# Designing a minibinder against a MULE transposase domain-containing protein

The target was a MULE transposase domain-containing protein from *Schizaphis graminum*.

Target sequence: MTKIKDYNSRNMLKSLTDIENPNENVKQAVTFYLLHSMFVPTSKKVTIDDRGKKNIVKFSIKDSQNTFMVFCSTVTMVEEYITNRSQLKLPIQPFIIIVGTLLEPREIIVYFDSIKFKVFTVIRAIDLCFKIFQLFNLEYPIQSGAVWHFIQKYLYSIKTKFDKSYPNLNQIIYDLENSV

Starting binder: MSFKELIKKAADSGEGDEIISQTIKLKDPELIRKAEERLEENPELFSRQPSPEALFALAAFVLGER

This is the structural model for those sequences.
């Protein structure tokens, strides 16, 4: 591993090594969840609080992860999460819901526009999300755009003239392709 | 190739059949029109699969296994 330094992600890596023979779903989930820690947050927004004060808020690694893969402890809590999320007036974008934990996923759901797709592997969830983005020409979430553009370029070998540029994306792909 | 044929080609597994089934429920003409434009520009997009070798390399890179 070359560049994961944040405390929470390193603790997750340690927890993974403590699991004897982790299955492929767990490895995939950890891989794509921690991938977000390899991309410097590039987006800021200016917010105005109740007192009129301007605040500059930089998106975090956690914000990026929350647009990509979220966790509910039970199937019942999935409905609560979806209801709460729908009140936020967010763009219509696909995302992954894991029932369970990152290290013990029990069910994997892709949620898009009131439709739940049950899948059996994390890579199928990511593939389905990616294909929904492409099919409906949706923008990637601003918080996780670097990760989705990396997935597009590295896993699918797709480039378009409209792709955003991200500061370290090409370097990470280069490092990955030239690792021994 | 028609929109439905391109979606079916991309969905040659049971999960792909679910994508086709659910996209039929989307009756927003603007979404369908944008999807047709996208498929016309990139007809092989949905038949493309992530490389198993790329996935293995990515996991090794992120997890520090090399």
């Amino acid at each position: 591993m070359t560049k994961i330094k944040d405390y929470n992600s390193r603790n997750m890596l340690k927890s993974l090594t403590d699991i004897e023979n982790p299955n492929e779903n767990v490895k995939q989930a950890v891989t794509f969840y921690l991938l977000h820690s390899m991309f410097v947050p590039t987006s800021k927004k200016v917010t105005i609080d109740d007192r009129g004060k301007k605040n500059i808020v930089k998106f975090s690694i956690k914000d990026s992860q929350n647009t990509f893969m979220v966790f509910c402890s039970t199937v019942t809590m999935v409905e609560e999460y979806i209801t709460n999320r729908s009140q936020l007036k967010l763009p219509i974008q696909p995302f992954i819901i894991i029932v369970g934990t990152l290290l013990e996923p029990r069910e994997i759901i892709v949620y898009f526009d009131s439709i739940k797709f049950k899948v059996f592997t994390v890579i199928r969830a990511i593939d389905l999300c990616f294909k929904i983005f492409q099919l409906f020409n949706l923008e990637y979430p601003i918080q996780s755009g670097a990760v989705w553009h990396f997935i597009q370029k590295y896993l699918y070998s797709i480039k378009t003239k409209f792709d955003k540029s991200y500061p370290n994306l090409n370097q990470i792909i280069y490092d990955l392709e030239n690792s021994v | 190739m028609s929109f439905k044929e391109l979606i079916k080609k991309a969905a040659d597994s049971g999960e792909g059949d679910e994508i086709i089934s659910q996209t039929i429920k989307l009756k927003d003409p603007e979404l369908i029109r944008k999807a047709e434009e996208r498929l016309e520009e990139n007809p092989e997009l949905f038949s493309r699969q992530p490389s198993p070798e790329a996935l293995f390399a990515l996991a090794a890179f992120v997890l520090g296994e090399r």

Nothing was measured in the lab, so every structure and every outcome here is a computed prediction.

## Step 1: Position 19

Swapping the binder's isoleucine 19 to leucine left predicted affinity essentially unchanged. Ile19, on the binder's strand, had rested against the target's Leu128, whereas leucine found no consistent partner. Binder Glu15 also stopped packing against target Arg124. Neither contact seems to have been decisive here, and the starting design remained the current lead.

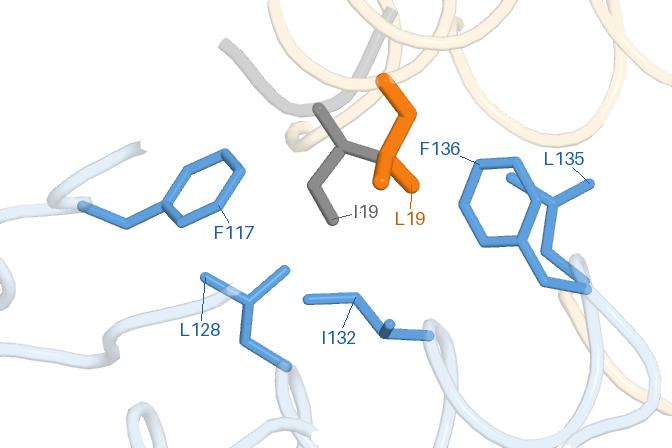
Isoleucine 19 to leucine, with the old side chain in gray, the new one in orange, and target Phe117, Leu128, Ile132, Leu135 and Phe136 in blue. Only one of the repeated predictions is pictured each time, with dashes for its possible hydrogen bonds; the text goes by what most predictions agree on, which may be fewer bonds.

## Step 2: Position 59

With alanine 59 to isoleucine, in the binder's fourth helix, predicted affinity increased. Alanine had only grazed the target's Thr31, while isoleucine settled against both Thr31 and Lys27. The larger hydrophobic group probably filled space that a methyl left empty. Binder Gln22 lost touch with target Ile115, and binder Phe46 lost a backbone hydrogen bond to target Lys131, but this design became the current lead.

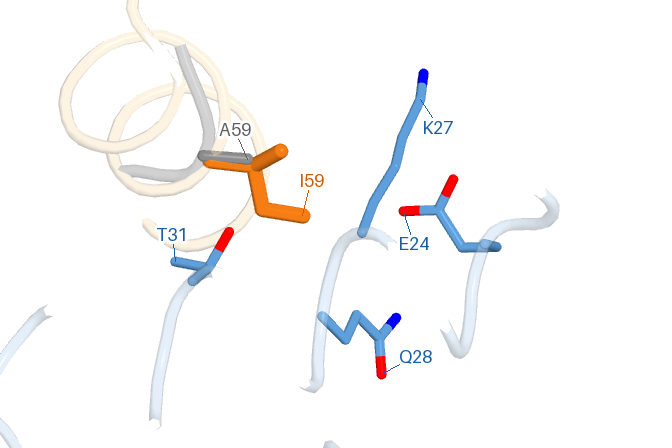
Alanine 59 to isoleucine, beside target Glu24, Lys27, Gln28 and Thr31.

## Step 3: Position 51

Changing serine 51 to tyrosine made the modelled interface deteriorate sharply. Ser51, in the loop before the fourth helix, had formed a backbone-to-backbone hydrogen bond with target Leu155. The variant could not be placed reliably on the target, so its contacts are unknown. Such a close backbone approach may leave no room for an aromatic ring. Serine stayed.

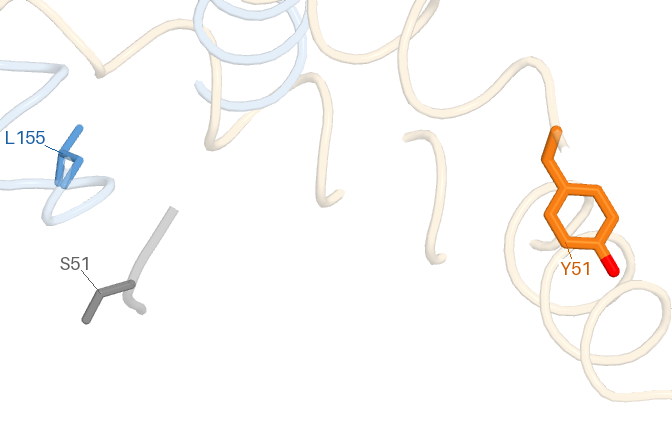
Serine 51 to tyrosine near target Leu155, with the variant laid onto the earlier design's pose.

## Step 4: Positions 31 and 35

Leucine 31 to glutamine and alanine 35 to leucine, made together in the second helix, left predicted affinity about level. Leu31 had leaned on the target's Phe136, and Ala35 on Leu135 and Phe136. Afterwards Gln31 merely brushed Phe136 and Asn137, and Leu35 did the same with Gln134 and Leu135. The binder moved on the target, gaining contacts through its Lys34 and Phe46 that may have offset the looser packing. Neither swap was kept.

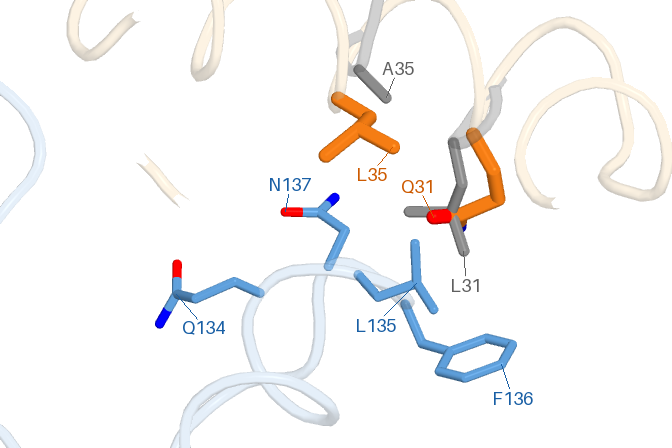
Leucine 31 to glutamine and alanine 35 to leucine near target Gln134, Leu135, Phe136 and Asn137, with the old binder laid onto the new pose.

## Step 5: Position 35

Alanine 35 to phenylalanine made no appreciable difference to predicted affinity. The ring reached only target Leu135, where alanine had also touched Phe136. Elsewhere, binder Arg48 gained contacts with target Tyr156, while binder Ala54 lost a hydrogen bond to target Tyr154. As in the previous step, extra bulk seemed to buy nothing here, and alanine was retained.

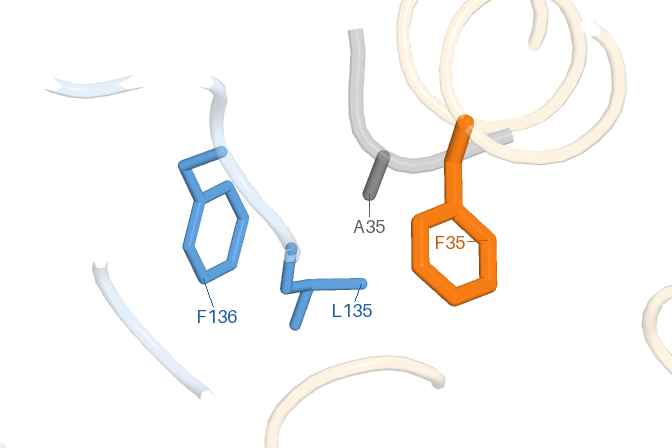
Alanine 35 to phenylalanine, beside target Leu135 and Phe136.

## Step 6: Position 3

The modelled interface improved with phenylalanine 3 to leucine, in the first helix. Phenylalanine had made no lasting contact, but leucine lay against the target's Ile115 and Phe136. One turn along, binder Ile7 picked up target Phe112, Ile132 and Phe136. The smaller, more adaptable side chain probably let the helix seat itself on this hydrophobic patch. This design became the current lead.

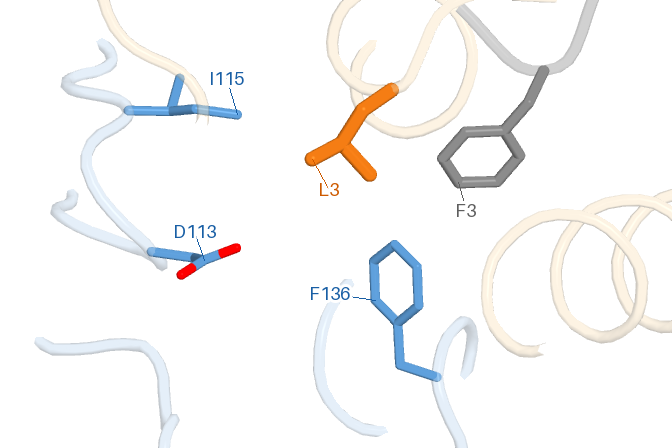
Phenylalanine 3 to leucine near target Asp113, Ile115 and Phe136, with the old binder laid onto the new pose.

## Step 7: Position 38

Predicted affinity was lower after swapping arginine 38 to phenylalanine. From the second helix, arginine had hydrogen-bonded to the backbone of target Leu135 and lain along Leu135, Phe136 and Asn137. Phenylalanine touched Gln134 and Leu135, but its ring cannot donate that bond. Binder Leu3, Leu6 and Ile7 also shed contacts. The end of this target helix appears to favor a polar partner, and arginine stayed.

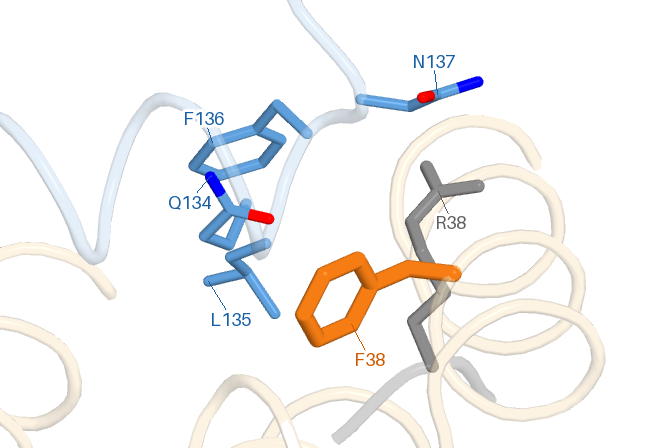
Arginine 38 to phenylalanine, beside target Gln134, Leu135, Phe136 and Asn137.

## Step 8: Position 19

Isoleucine 19 to leucine, now made on the current lead, decreased predicted affinity. Both side chains touched target Phe117, but binder Ile20 lost its packing against target Lys116, and binder Arg38 its hydrogen bond to target Leu135. Beta-branched isoleucine generally suits a strand better than leucine does. Since the swap was neutral in step 1, any such preference apparently depended on how the rest of the binder sat. Isoleucine was kept.

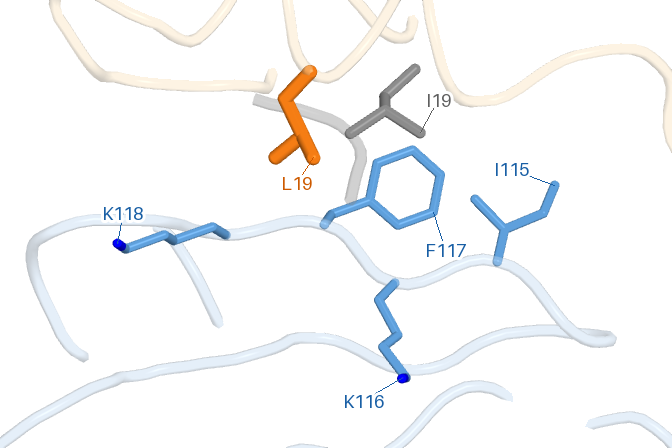
Isoleucine 19 to leucine, beside target Ile115, Lys116, Phe117 and Lys118.

## Step 9: Position 17

Aspartate 17 to glutamate also lowered predicted affinity. Asp17, in the loop before the strand, had formed a salt bridge with target Arg124. Glutamate carried the same charge yet made no stable contact, and several first-helix contacts disappeared too. One extra methylene probably put the carboxylate in the wrong place, so aspartate remained.

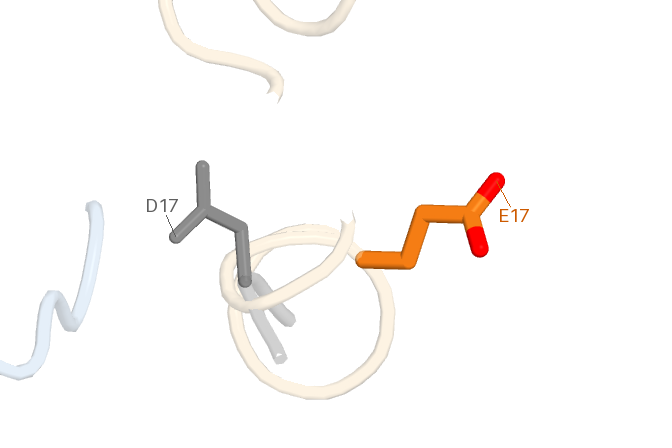
Aspartate 17 to glutamate, with the old binder laid onto the new pose and no target residue close enough to be drawn.

## Step 10: Position 3

With leucine 3 to serine, the modelled interface deteriorated. Serine lost leucine's hold on target Ile115 and Phe136, and binder Leu6 and Ile7 gave up contacts as well. New packing by binder Ile19 and Gln22 did not compensate. Taken with step 6, this suggested that the site prefers a medium-sized aliphatic group to either a large ring or a small polar one. Leucine stayed.

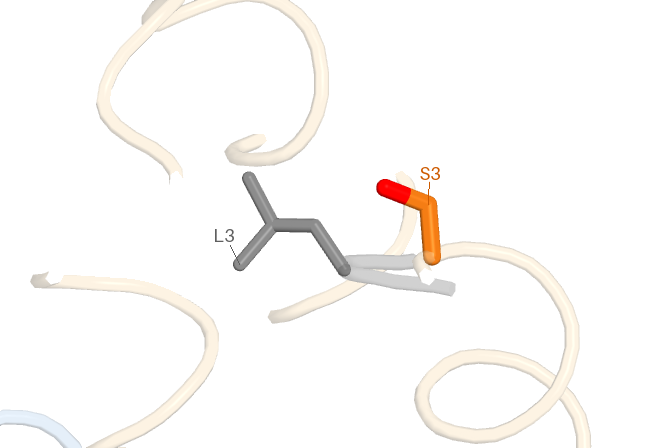
Leucine 3 to serine, with the old binder laid onto the new pose and no target residue near enough to be drawn.

## Step 11: Position 61

Swapping phenylalanine 61 to valine, in the fourth helix, decreased predicted affinity. The ring had spanned the target's Met38, Asp175, Leu176 and Ser179, of which valine reached only Leu176. Farther off, binder Glu18 and Ile20 lost their backbone pairing with target Lys118 and Lys116. Valine was probably too small to cover this broad site, and the swap was dropped.

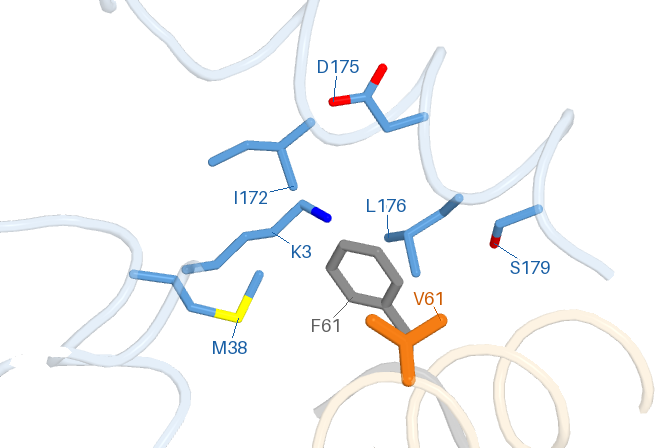
Phenylalanine 61 to valine, among target Lys3, Met38, Ile172, Asp175, Leu176 and Ser179.

## Step 12: Positions 4 and 8

Lysine 4 to alanine and lysine 8 to methionine, made together in the first helix, gave higher predicted affinity. Lys4 had only skimmed target Ile115, and Lys8 had lacked a regular partner. Now Ala4 nestled against Ile115 and Phe117, and Met8 against Phe117. Binder Ser13 also gained a hydrogen bond to target Arg124, and binder Lys27 a salt bridge to target Asp113. Uncharged side chains plausibly suited this greasy strand face better, although the two swaps' contributions cannot be separated. Both were carried into the current lead.

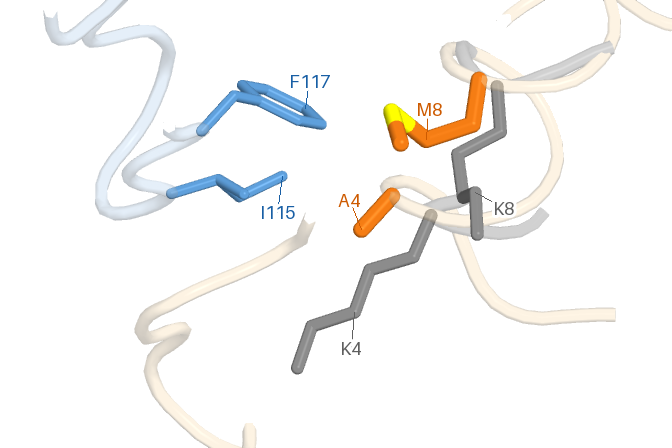
Lysine 4 to alanine and lysine 8 to methionine, beside target Ile115 and Phe117.

## Step 13: Position 63

Predicted affinity decreased with leucine 63 to histidine, late in the fourth helix. Leucine had sat against target Leu16, Lys27 and Val30. Histidine touched Leu13, Leu16 and Val30, and hydrogen-bonded to Thr31 and the Lys27 backbone, while binder Val62 lost target Met38. The new bonds may not have repaid the cost of burying a polar ring among hydrophobic residues. Leucine was retained.

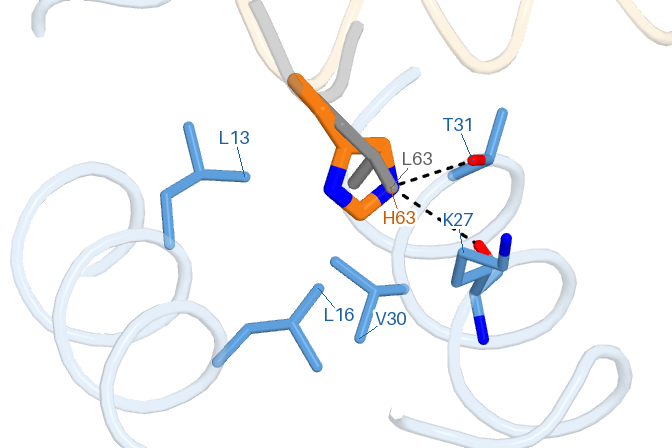
Leucine 63 to histidine, among target Leu13, Leu16, Lys27, Val30 and Thr31.

## Step 14: Position 63

Leucine 63 to arginine likewise lowered predicted affinity. Of leucine's partners on the target, arginine kept only Leu16. Binder Arg66 found new contacts, but binder Glu65 lost its salt bridge to target Arg10, and Val62 again parted from target Met38. Both swaps at this position pointed to a preference for a nonpolar side chain, and the current lead stood.

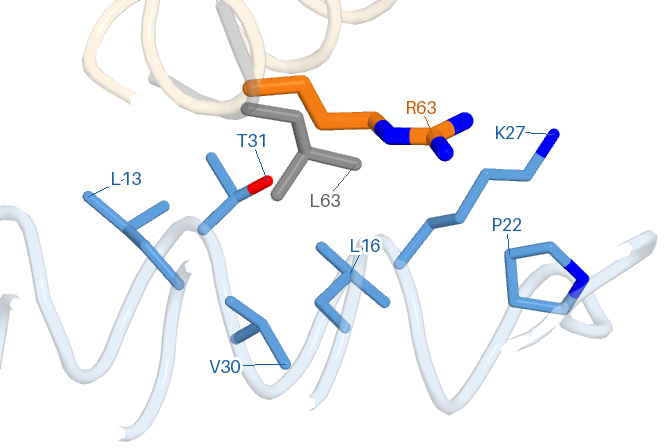
Leucine 63 to arginine, among target Leu13, Leu16, Pro22, Lys27, Val30 and Thr31.

## Step 15: Position 11

Alanine 11 to glutamate, in the first helix, caused a large decrease in predicted affinity. Alanine had tucked against target Leu128 and Lys131, its backbone hydrogen-bonded to Arg124. Glutamate kept that packing and formed a salt bridge with Arg124, but brought its charge close to the target's Asp127. Binder Leu6, Leu58 and Val62 all lost contacts. Repulsion and crowding probably outweighed the salt bridge, and alanine stayed.

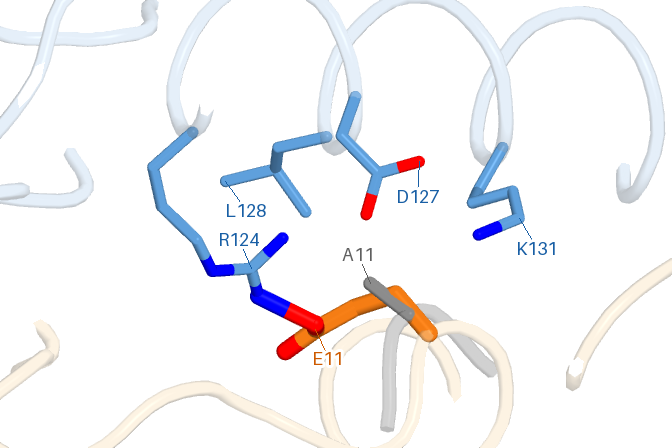
Alanine 11 to glutamate, beside target Arg124, Asp127, Leu128 and Lys131.

## The final design

The best design was that of step 12, which combined phenylalanine 3 to leucine, lysine 4 to alanine, lysine 8 to methionine and alanine 59 to isoleucine. Its interface was confidently modelled, and its predicted affinity was far higher than at the start.

Final binder: MSLAELIMKAADSGEGDEIISQTIKLKDPELIRKAEERLEENPELFSRQPSPEALFALIAFVLGER

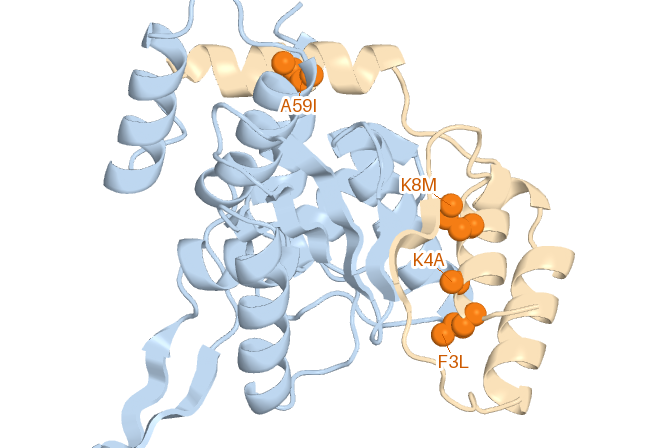
The final complex, with the target in pale blue, the binder in pale orange and the side chains that differ from the start as orange spheres.

## What this target wants

The predictions favored hydrophobic cover over two regions. The target's Phe112, Ile115, Phe117, Ile132 and Phe136 took the binder's first helix, with leucine at 3, isoleucine at 7 and the Ala4 and Met8 pair. The surface including target Leu16, Val30, Thr31, Met38 and Leu176 took the fourth helix, with isoleucine at 59, a broad ring at 61 and nonpolar leucine at 63.

Around these, the models favored well-placed polar contacts: binder Asp17 reaching target Arg124, and binder Arg38 bonding to the target backbone at Gln134 and Leu135. The binder's strand paired with target Lys116 and Lys118, and ultimately did better with isoleucine than leucine at 19.

The predictions argued against a bulky ring at binder position 51, glutamate at 11 beside target Asp127, polar residues at 63, and shrinking Leu3 or Phe61, while enlarging Ala35 gained nothing. A new hydrogen bond or salt bridge was not enough when the side chain seemed ill-suited to its surroundings.